# Mutating a nanobody against a PIN family toxin

The target is a putative PIN family toxin from a Bacillota toxin-antitoxin system, and the sequence shown may be a single domain of it.

Target sequence: MRIMIDTNVLISAILFPGSSPTITLQKVIEKHNLVLCSHIIDEVHIVFERKFPEKIKNLERFLSKLSYELVYTPLDIEMNKYPQIRDNGDLPILVSAILADVDIIITGDKDFQSIEIEKPIVLTPREFLNIY

Starting nanobody (VHH): EVQLVESGGGLVQTGGSLRLSCTASGSLIRRLFMGWYRQVPGTQYELVAGILPYGATDYEDSVKGRFTISRDNAKNTLYLQMNSLKPEDTGMYYCAGLRRGEGEASWGQGTQVTVSS

Here is the predicted structure of the unmutated complex.
């Protein structure tokens, strides 16, 4: 399956070896196909530049070795064409997943789960690891 | 609480077929994230086939083209059609289902599949 992992799950996987996010990322890479959008990549860099600047080289090394499909987030998003989402900051991720025809979004943010959409399916790391 | 009951296991010769069934109660099957697991002797549990609520399926590489996961919402039943069975498919087969918001998946008791040479 083609699976998108959101910004916070990806950051946690990088920072905390042996955590649930790290186990999730490993399973996606080994058993499925990881998809990341350019918005997620940009947000990860912003967070590391602001909060973990000493780890920027580690981030770049991690991303260069990570096996994933990169999809480009549209620059202009028509909000009324897509399901309403409580945090508009999450809309670029949702839109990227829809346009890329991703099967699953993995996120710890339950606000994604309130979206009435048939595809992609939104799962937490724990929900994903329990079944898939 | 979701309860799952597997059936349809048994002894079959190499090249044979079986259909496993998993009947759910306590939830509608269309609301569950579901899959079939197996434990082949000497291995850990592995996901054999998964199905998403909108019907997309995924298979372990060793069973692709031989096994088919499906469901019948009217009967509240998940199926695994197993064709061209091999001795390596011998193991205990489990149905697993997760209702959104639950902390852990529900598992059936399992059904034994034995493939003879």
């Amino acid at each position: 399956m083609r699976i998108m992992i959101d910004t916070n799950v990806l950051i946690s996987a990088i920072l905390f070896p042996g955590s649930s996010p790290t186990i999730t990322l490993q399973k996606v890479i080994e058993k499925h196909n990881l998809v990341l959008c350019s918005h997620i990549i940009d947000e990860v860099h912003i967070v590391f530049e602001r909060k973990f600047p000493e780890k920027i080289k580690n981030l770049e090394r991690f991303l260069s070795k990570l096996s994933y499909e990169l999809v480009y987030t549209p620059l202009d998003i028509e909000m009324n064409k897509y399901p309403q989402i409580r945090d508009n900051g999450d809309l670029p991720i949702l839109v990227s997943a829809i346009l890329a025809d991703v099967d699953i979004i993995i996120t710890g943010d339950k606000d994604f789960q309130s979206i009435e959409i048939e595809k992609p399916i939104v799962l937490t790391p724990r929900e994903f690891l329990n079944i898939y | 609480e979701v309860q799952l009951v597997e059936s349809g296991g048994g002894l079959v010769q190499t090249g044979g077929s079986l259909r496993l069934s998993c009947t759910a109660s306590g939830s509608l099957i269309r609301r569950l994230f579901m899959g079939w697991y197996r434990q082949v002797p000497g291995t850990q549990y592995e996901l054999v086939a998964g199905i998403l609520p909108y019907g997309a399926t995924d298979y372990e590489d060793s069973v692709k083209g031989r096994f088919t996961i499906s469901r019948d919402n009217a009967k509240n039943t998940l199926y695994l059609q197993m064709n061209s069975l091999k001795p390596e498919d011998t193991g205990m087969y489990y149905c697993a289902g997760l209702r959104r918001g639950e902390g852990e998946a529900s598992w059936g008791q399992g059904t034994q599949v034995t493939v003879s040479s």

Numbering runs sequentially along each chain and follows no antibody scheme. Every structure and outcome here reflects a computed view of the interface, and none comes from an experiment.

The site centres on the target's C-terminal stretch: a loop bearing Glu118 and Lys119, a strand with Ile121 and Leu123, a helix with Glu127 and Ile131, and then Tyr132. Target Met1, Asp103 and Ile104 lie alongside. In the starting model, binder CDR1 meets the strand and Tyr132, CDR2 spans from Met1 to the charged loop, and CDR3 lies along the helix.

Each candidate carries one mutation and is compared with the incumbent, the best design so far.

## CDR1 at the target's C-terminus

Here binder Met34 to His is examined, and predicted binding is greatly diminished by it. Met34 makes a backbone hydrogen bond to target Tyr132, whereas the His34 candidate cannot be placed reliably on the target. Histidine offers the same backbone groups, so that bond alone does not explain the result. This position usually points into a nanobody's core, where a polar ring may disturb the support for CDR1. Met34 stays.

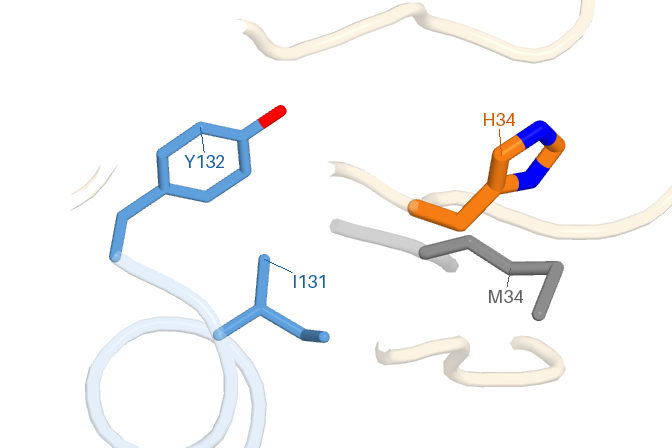
Binder Met34 to His beside target Ile131 and Tyr132, with the old side chain in gray, the new one in orange and target residues in blue. These views use one predicted model apiece and draw its polar contacts as dashes; the text follows the consensus of the predictions, so the two can differ.

## CDR2 between target Asp103 and the charged loop

A change is made to the binder, Pro53 to Ile, and the predicted outcome for binding is a large improvement. Pro53 rests against target Ile121, while Ile53 only grazes Ile121 and Glu118, so its own contacts do not account for the gain.

Nearby, binder Leu32 now meets target Ile121, binder Phe33 trades target Leu123 for Ile131, and binder Gly103 gains a backbone hydrogen bond to target Glu127. Binder Met34 and Ile51 lose their backbone bonds to target Tyr132. Replacing the rigid proline with another nonpolar residue may let the loops settle differently. This candidate becomes the incumbent.

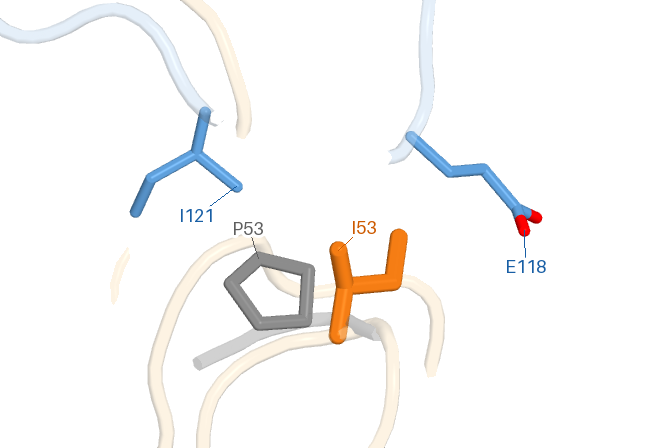
Binder Pro53 to Ile, with target Glu118 and Ile121.

The Ala56 to Lys variant shows improved binding in the prediction. Binder Ala56 scarcely reaches target Met1 and Asp103, but lysine lies against both and forms a salt bridge with Asp103. The gain plausibly comes from a side chain long enough to cross the gap, with a charge that complements the aspartate. Lys56 is carried forward with Ile53.

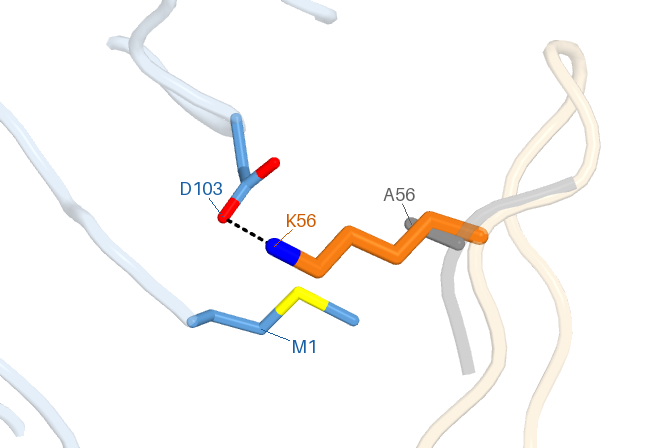
Binder Ala56 to Lys, with target Met1 and Asp103.

Variant Tyr54 to Thr, assessed against the target, gives essentially no change in predicted affinity. Binder Tyr54 hydrogen bonds to the backbone and side chain of target Asp103 and lies against Asp103, Glu118, Lys119 and Ile121. Threonine keeps only Lys119.

Binder Leu52 gains target Ile104, while binder Leu32, Lys56 and Asp58 lose their packing against target Ile121, Asp103 and Met1, respectively. The tyrosine's broad contacts seem to bring little net benefit. The incumbent stands.

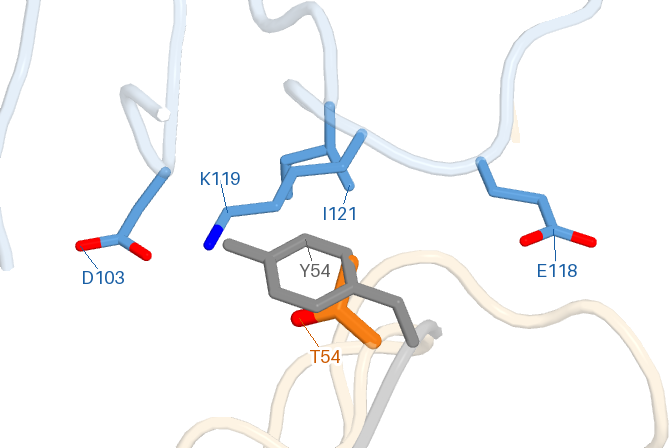
Binder Tyr54 to Thr, with target Asp103, Glu118, Lys119 and Ile121.

Here Tyr54 to Ser is examined, and modelled binding is enhanced by it. Like threonine, serine touches only target Lys119. Again binder Leu52 gains target Ile104, and binder Lys56 loses its packing against target Asp103, though the salt bridge remains.

This time, however, binder Leu32 and Asp58 keep their contacts. The smaller, unbranched serine may let CDR2 settle without displacing those residues. Ser54 joins Ile53 and Lys56 in the incumbent.

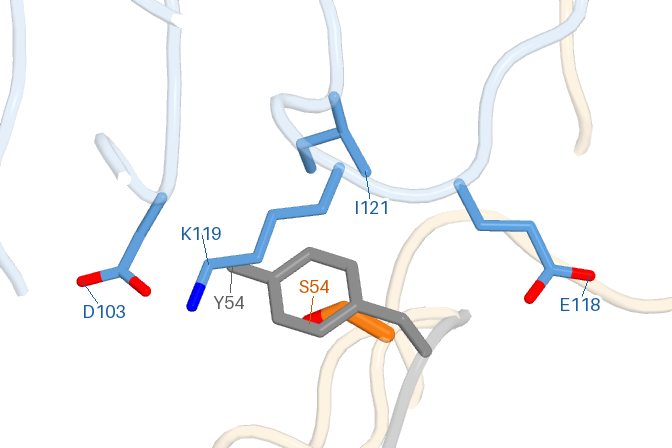
Binder Tyr54 to Ser, with target Asp103, Glu118, Lys119 and Ile121.

## The loops around the target's strand and helix

The binder is changed from Leu32 to Asn, and the expected outcome for binding is a steep decline. In CDR1, Leu32 sits against target Ile121, while asparagine finds no lasting partner. Binder Phe33 also loses target Tyr132.

New contacts from binder Ile53, Lys56 and Gly101 to target Ile121, Asp103 and Glu127, respectively, do not compensate. Asparagine probably has too little hydrocarbon ahead of its polar amide to cover the strand. Leu32 is retained.

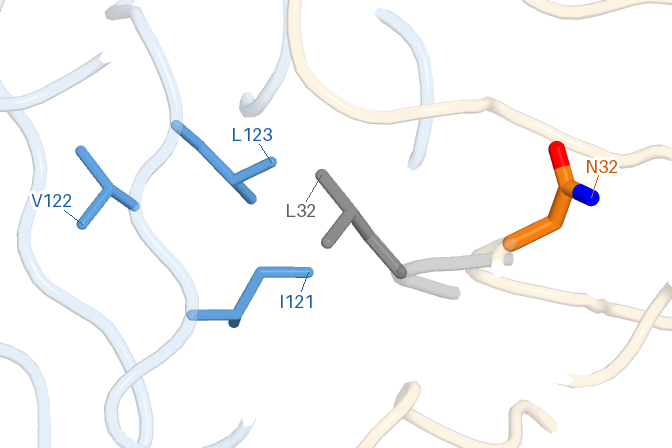
Binder Leu32 to Asn, with target Ile121, Val122 and Leu123.

The Leu98 to Phe candidate shows sharply reduced binding in the model. Either side chain at this CDR3 position lies against target Glu127 and Ile131, and the differences appear elsewhere. Binder Gly103 and Ala105 lose their backbone hydrogen bonds to target Glu127 and Asn130, and binder Phe33 loses target Tyr132. The bulkier ring may prop CDR3 away from the helix. The incumbent keeps Leu98.

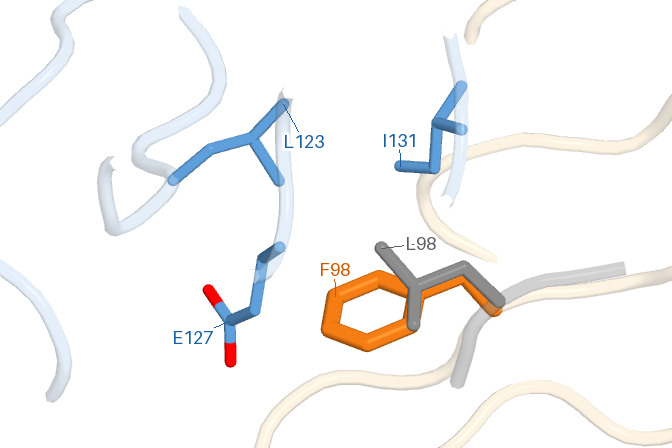
Binder Leu98 to Phe, with target Leu123, Glu127 and Ile131.

Variant Arg31 to Phe, set against the target, has about the same computed affinity as the incumbent. Neither side chain at this CDR1 position holds a steady contact with the target, which probably explains why exchanging a charge for an aromatic ring matters so little. The mutation is not adopted.

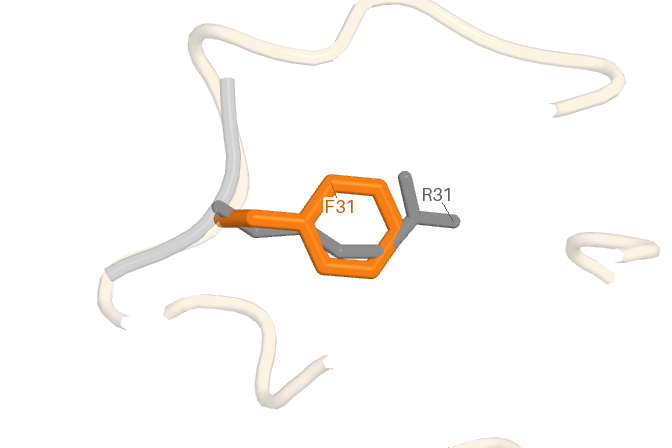
Binder Arg31 to Phe, with no target residue close enough to draw.

Here Leu32 to Gln is examined, and predicted binding is essentially unaffected. Binder Gln32 preserves the contact that leucine makes with target Ile121. Glutamine has the same amide as asparagine on a chain one methylene longer, so the position appears to tolerate a polar tip provided the side chain still reaches the strand. With nothing gained, Leu32 stays.

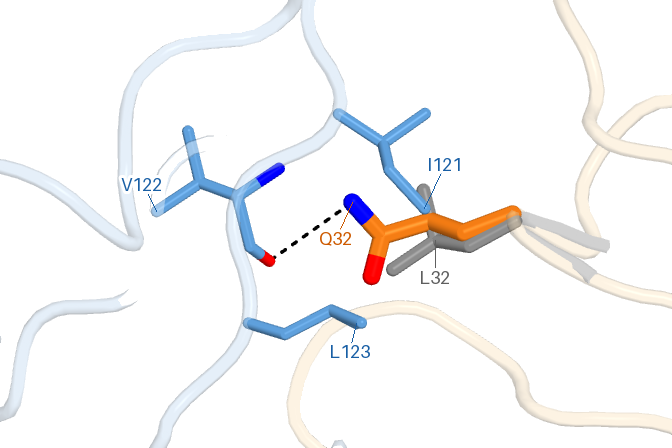
Binder Leu32 to Gln, with target Ile121, Val122 and Leu123.

A change is made in CDR2, Leu52 to Phe, and the computed outcome for binding is a decline. Binder Leu52 nestles among target Met1, Asp103, Ile104 and Ile121. Phenylalanine instead meets Ile121, Leu123 and Ile131, and the nanobody shifts on the target.

Binder Leu32 moves from target Ile121 to Leu123 and Glu127, and binder Lys56 picks up Ile121. Binder Phe33 and Ile53 lose target Tyr132 and Glu118, respectively. The ring seems too large for the space leucine fills, forcing a less favorable arrangement. The incumbent is unchanged.

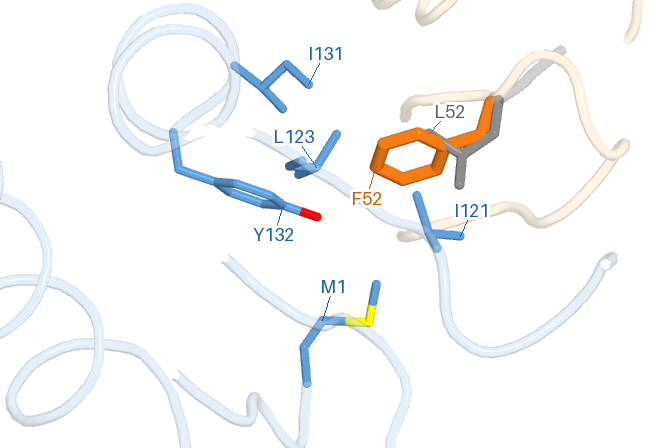
Binder Leu52 to Phe, with the old binder laid onto the new pose beside target Met1, Ile121, Leu123, Ile131 and Tyr132.

## Around target Glu116, Glu118 and Glu127

The Ile53 to Asp variant shows much weaker predicted binding. In the current incumbent, binder Ile53 rests against target Glu118, whereas aspartate only brushes Glu118 and Ile121. A carboxylate here probably repels the glutamate and offers little to the nonpolar isoleucine. Ile53 is kept.

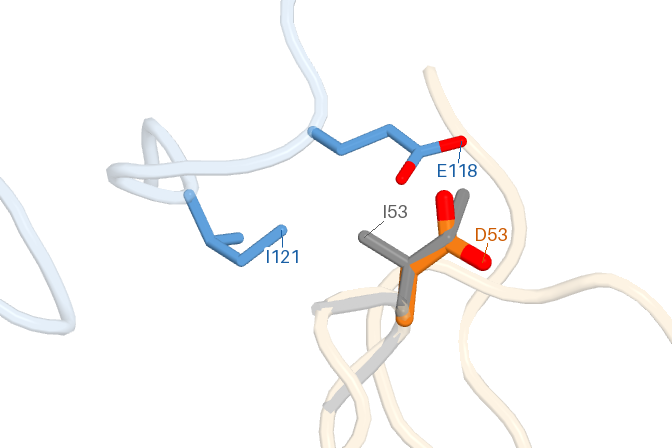
Binder Ile53 to Asp, with target Glu118 and Ile121.

Variant Leu98 to Asp, assessed against the target, gives a large loss in expected affinity. Binder Leu98 covers target Glu127 and Ile131, but aspartate yields no trustworthy complex from which to read contacts. A likely cause is the cost of burying a negative charge between a glutamate and an isoleucine. Together with the phenylalanine result, this suggests that both size and nonpolar character matter here. Leu98 stays.

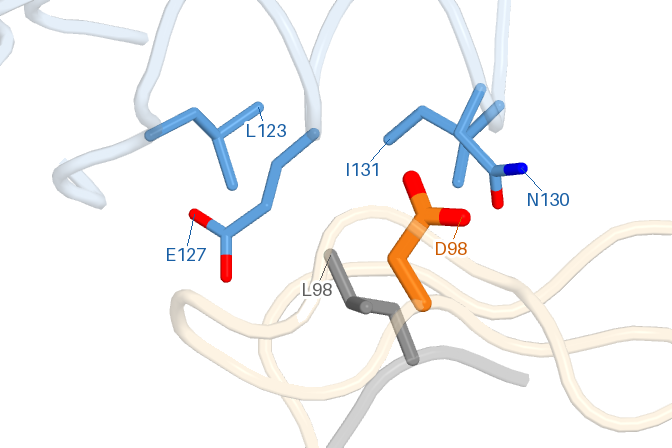
Binder Leu98 to Asp, with the variant laid onto the earlier design's pose beside target Leu123, Glu127, Asn130 and Ile131.

Here Arg100 to Tyr is examined, and modelled binding is greatly diminished by it. In the incumbent, this CDR3 arginine hydrogen bonds to the backbone of target Ile115 and lies along Glu116. In the starting design it instead engages target Val122 and Glu127. With tyrosine, the nanobody's placement becomes uncertain. A flexible, positive side chain may suit this acidic neighborhood in a way that a neutral ring cannot. Arg100 is retained.

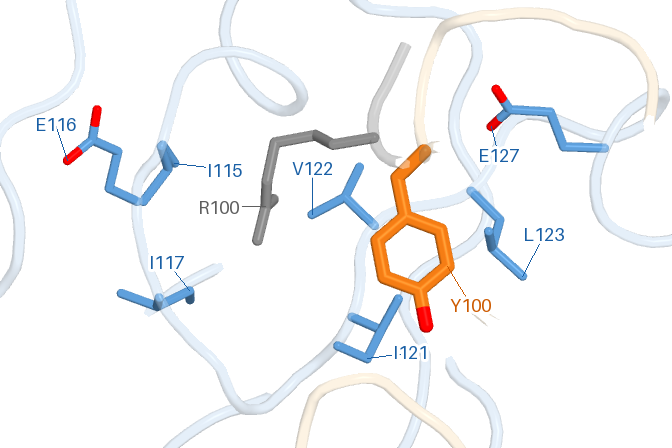
Binder Arg100 to Tyr, with target residues including Ile115, Glu116, Val122 and Glu127.

A change is made in CDR1, Arg30 to Asn, and the predicted outcome for binding is little or no change. Binder Arg30 forms a salt bridge with target Glu118, and asparagine makes no persistent contact in its place. The bridge may be worth little because water competes for both charges, as is common at the rim of an interface. The incumbent stands.

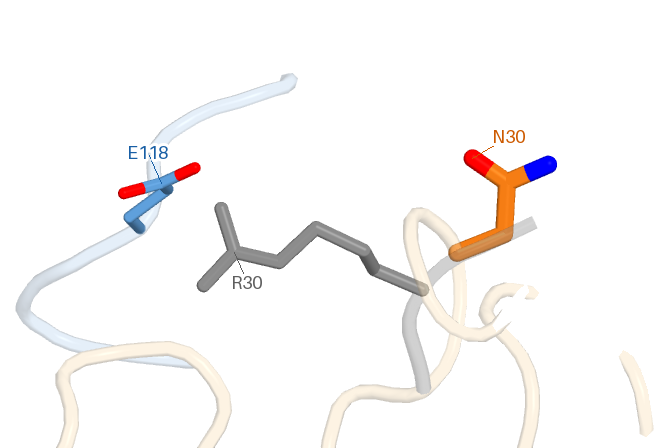
Binder Arg30 to Asn, with target Glu118.

## CDR1 and CDR3 beside the target's helix

The Phe33 to Leu candidate shows strongly reduced binding in the prediction. Binder Phe33 lies against target Ile131 and Tyr132, while leucine keeps Tyr132 but exchanges Ile131 for Leu123. Binder Leu32 loses target Ile121, and binder Gly103 and Ala105 lose their backbone bonds to the helix.

Binder Ile51 and Leu52 gain contacts with target Tyr132, and binder Lys56 packs against target Asp103 again, without making up the difference. The larger aromatic side chain may seat the nanobody so that CDR1 and CDR3 engage together. Phe33 stays.

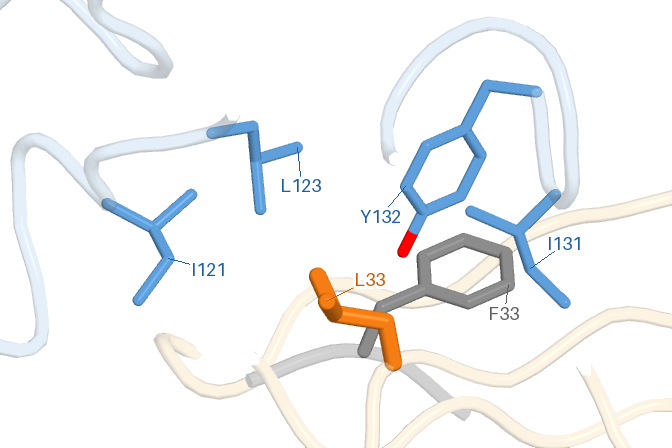
Binder Phe33 to Leu, with target Ile121, Leu123, Ile131 and Tyr132.

Variant Glu102 to Asp, set against the target, leaves computed affinity about the same. Both side chains at this CDR3 position only skim target Glu127, so shortening the residue while keeping its charge presumably disturbs little. The mutation is not carried forward.

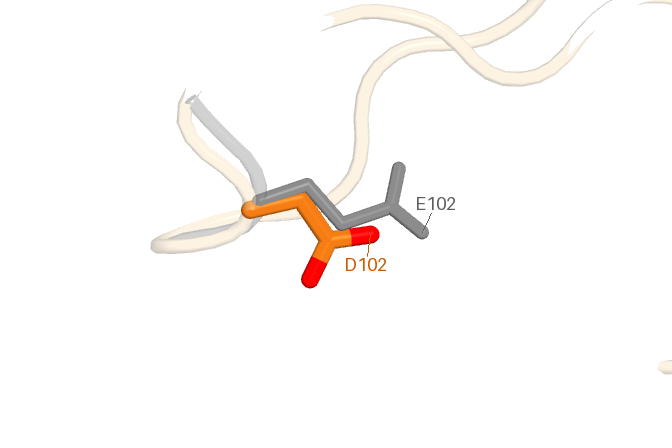
Binder Glu102 to Asp, with no target residue near enough to draw.

## The whole interface

The best design combines Pro53 to Ile, Tyr54 to Ser and Ala56 to Lys, all in CDR2. It is predicted to bind far better than the starting nanobody, and its interface is modelled with confidence.

Final nanobody: EVQLVESGGGLVQTGGSLRLSCTASGSLIRRLFMGWYRQVPGTQYELVAGILISGKTDYEDSVKGRFTISRDNAKNTLYLQMNSLKPEDTGMYYCAGLRRGEGEASWGQGTQVTVSS

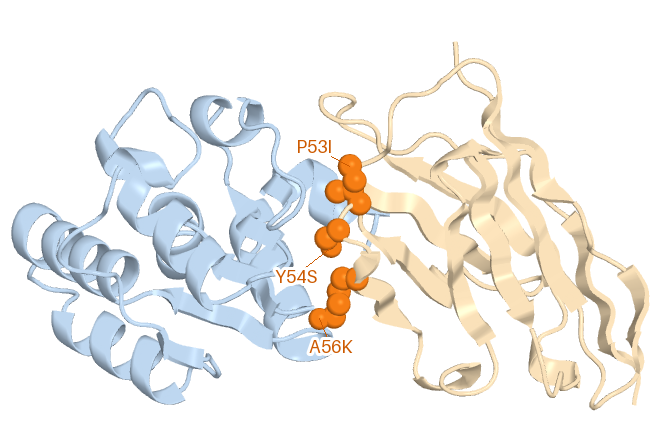
The final complex, with the target in pale blue, the binder in pale orange and the side chains that differ from the start as orange spheres.

The predictions favor a closely fitted nonpolar centre: binder Phe33 on target Ile131 and Tyr132, binder Leu52 among target Met1, Ile104 and Ile121, and binder Leu98 on the helix. Binder position 32 needs to reach target Ile121, as leucine and glutamine both do. Framework Tyr37 and Leu47 also touch the target's C-terminal end, though no candidate tests them.

Around that centre, the predictions favor binder Ile53 beside target Glu118, a small serine at binder position 54, binder Lys56 opposite target Asp103, and binder Arg100 near target Glu116. Binder positions 30, 31 and 102 tolerate the substitution tried at each.

The binder changes to avoid, by these predictions, are aspartate at 53 or 98 next to the target's glutamates, phenylalanine in place of leucine at 52 or 98, asparagine at 32, leucine at 33, histidine at 34 and tyrosine at 100.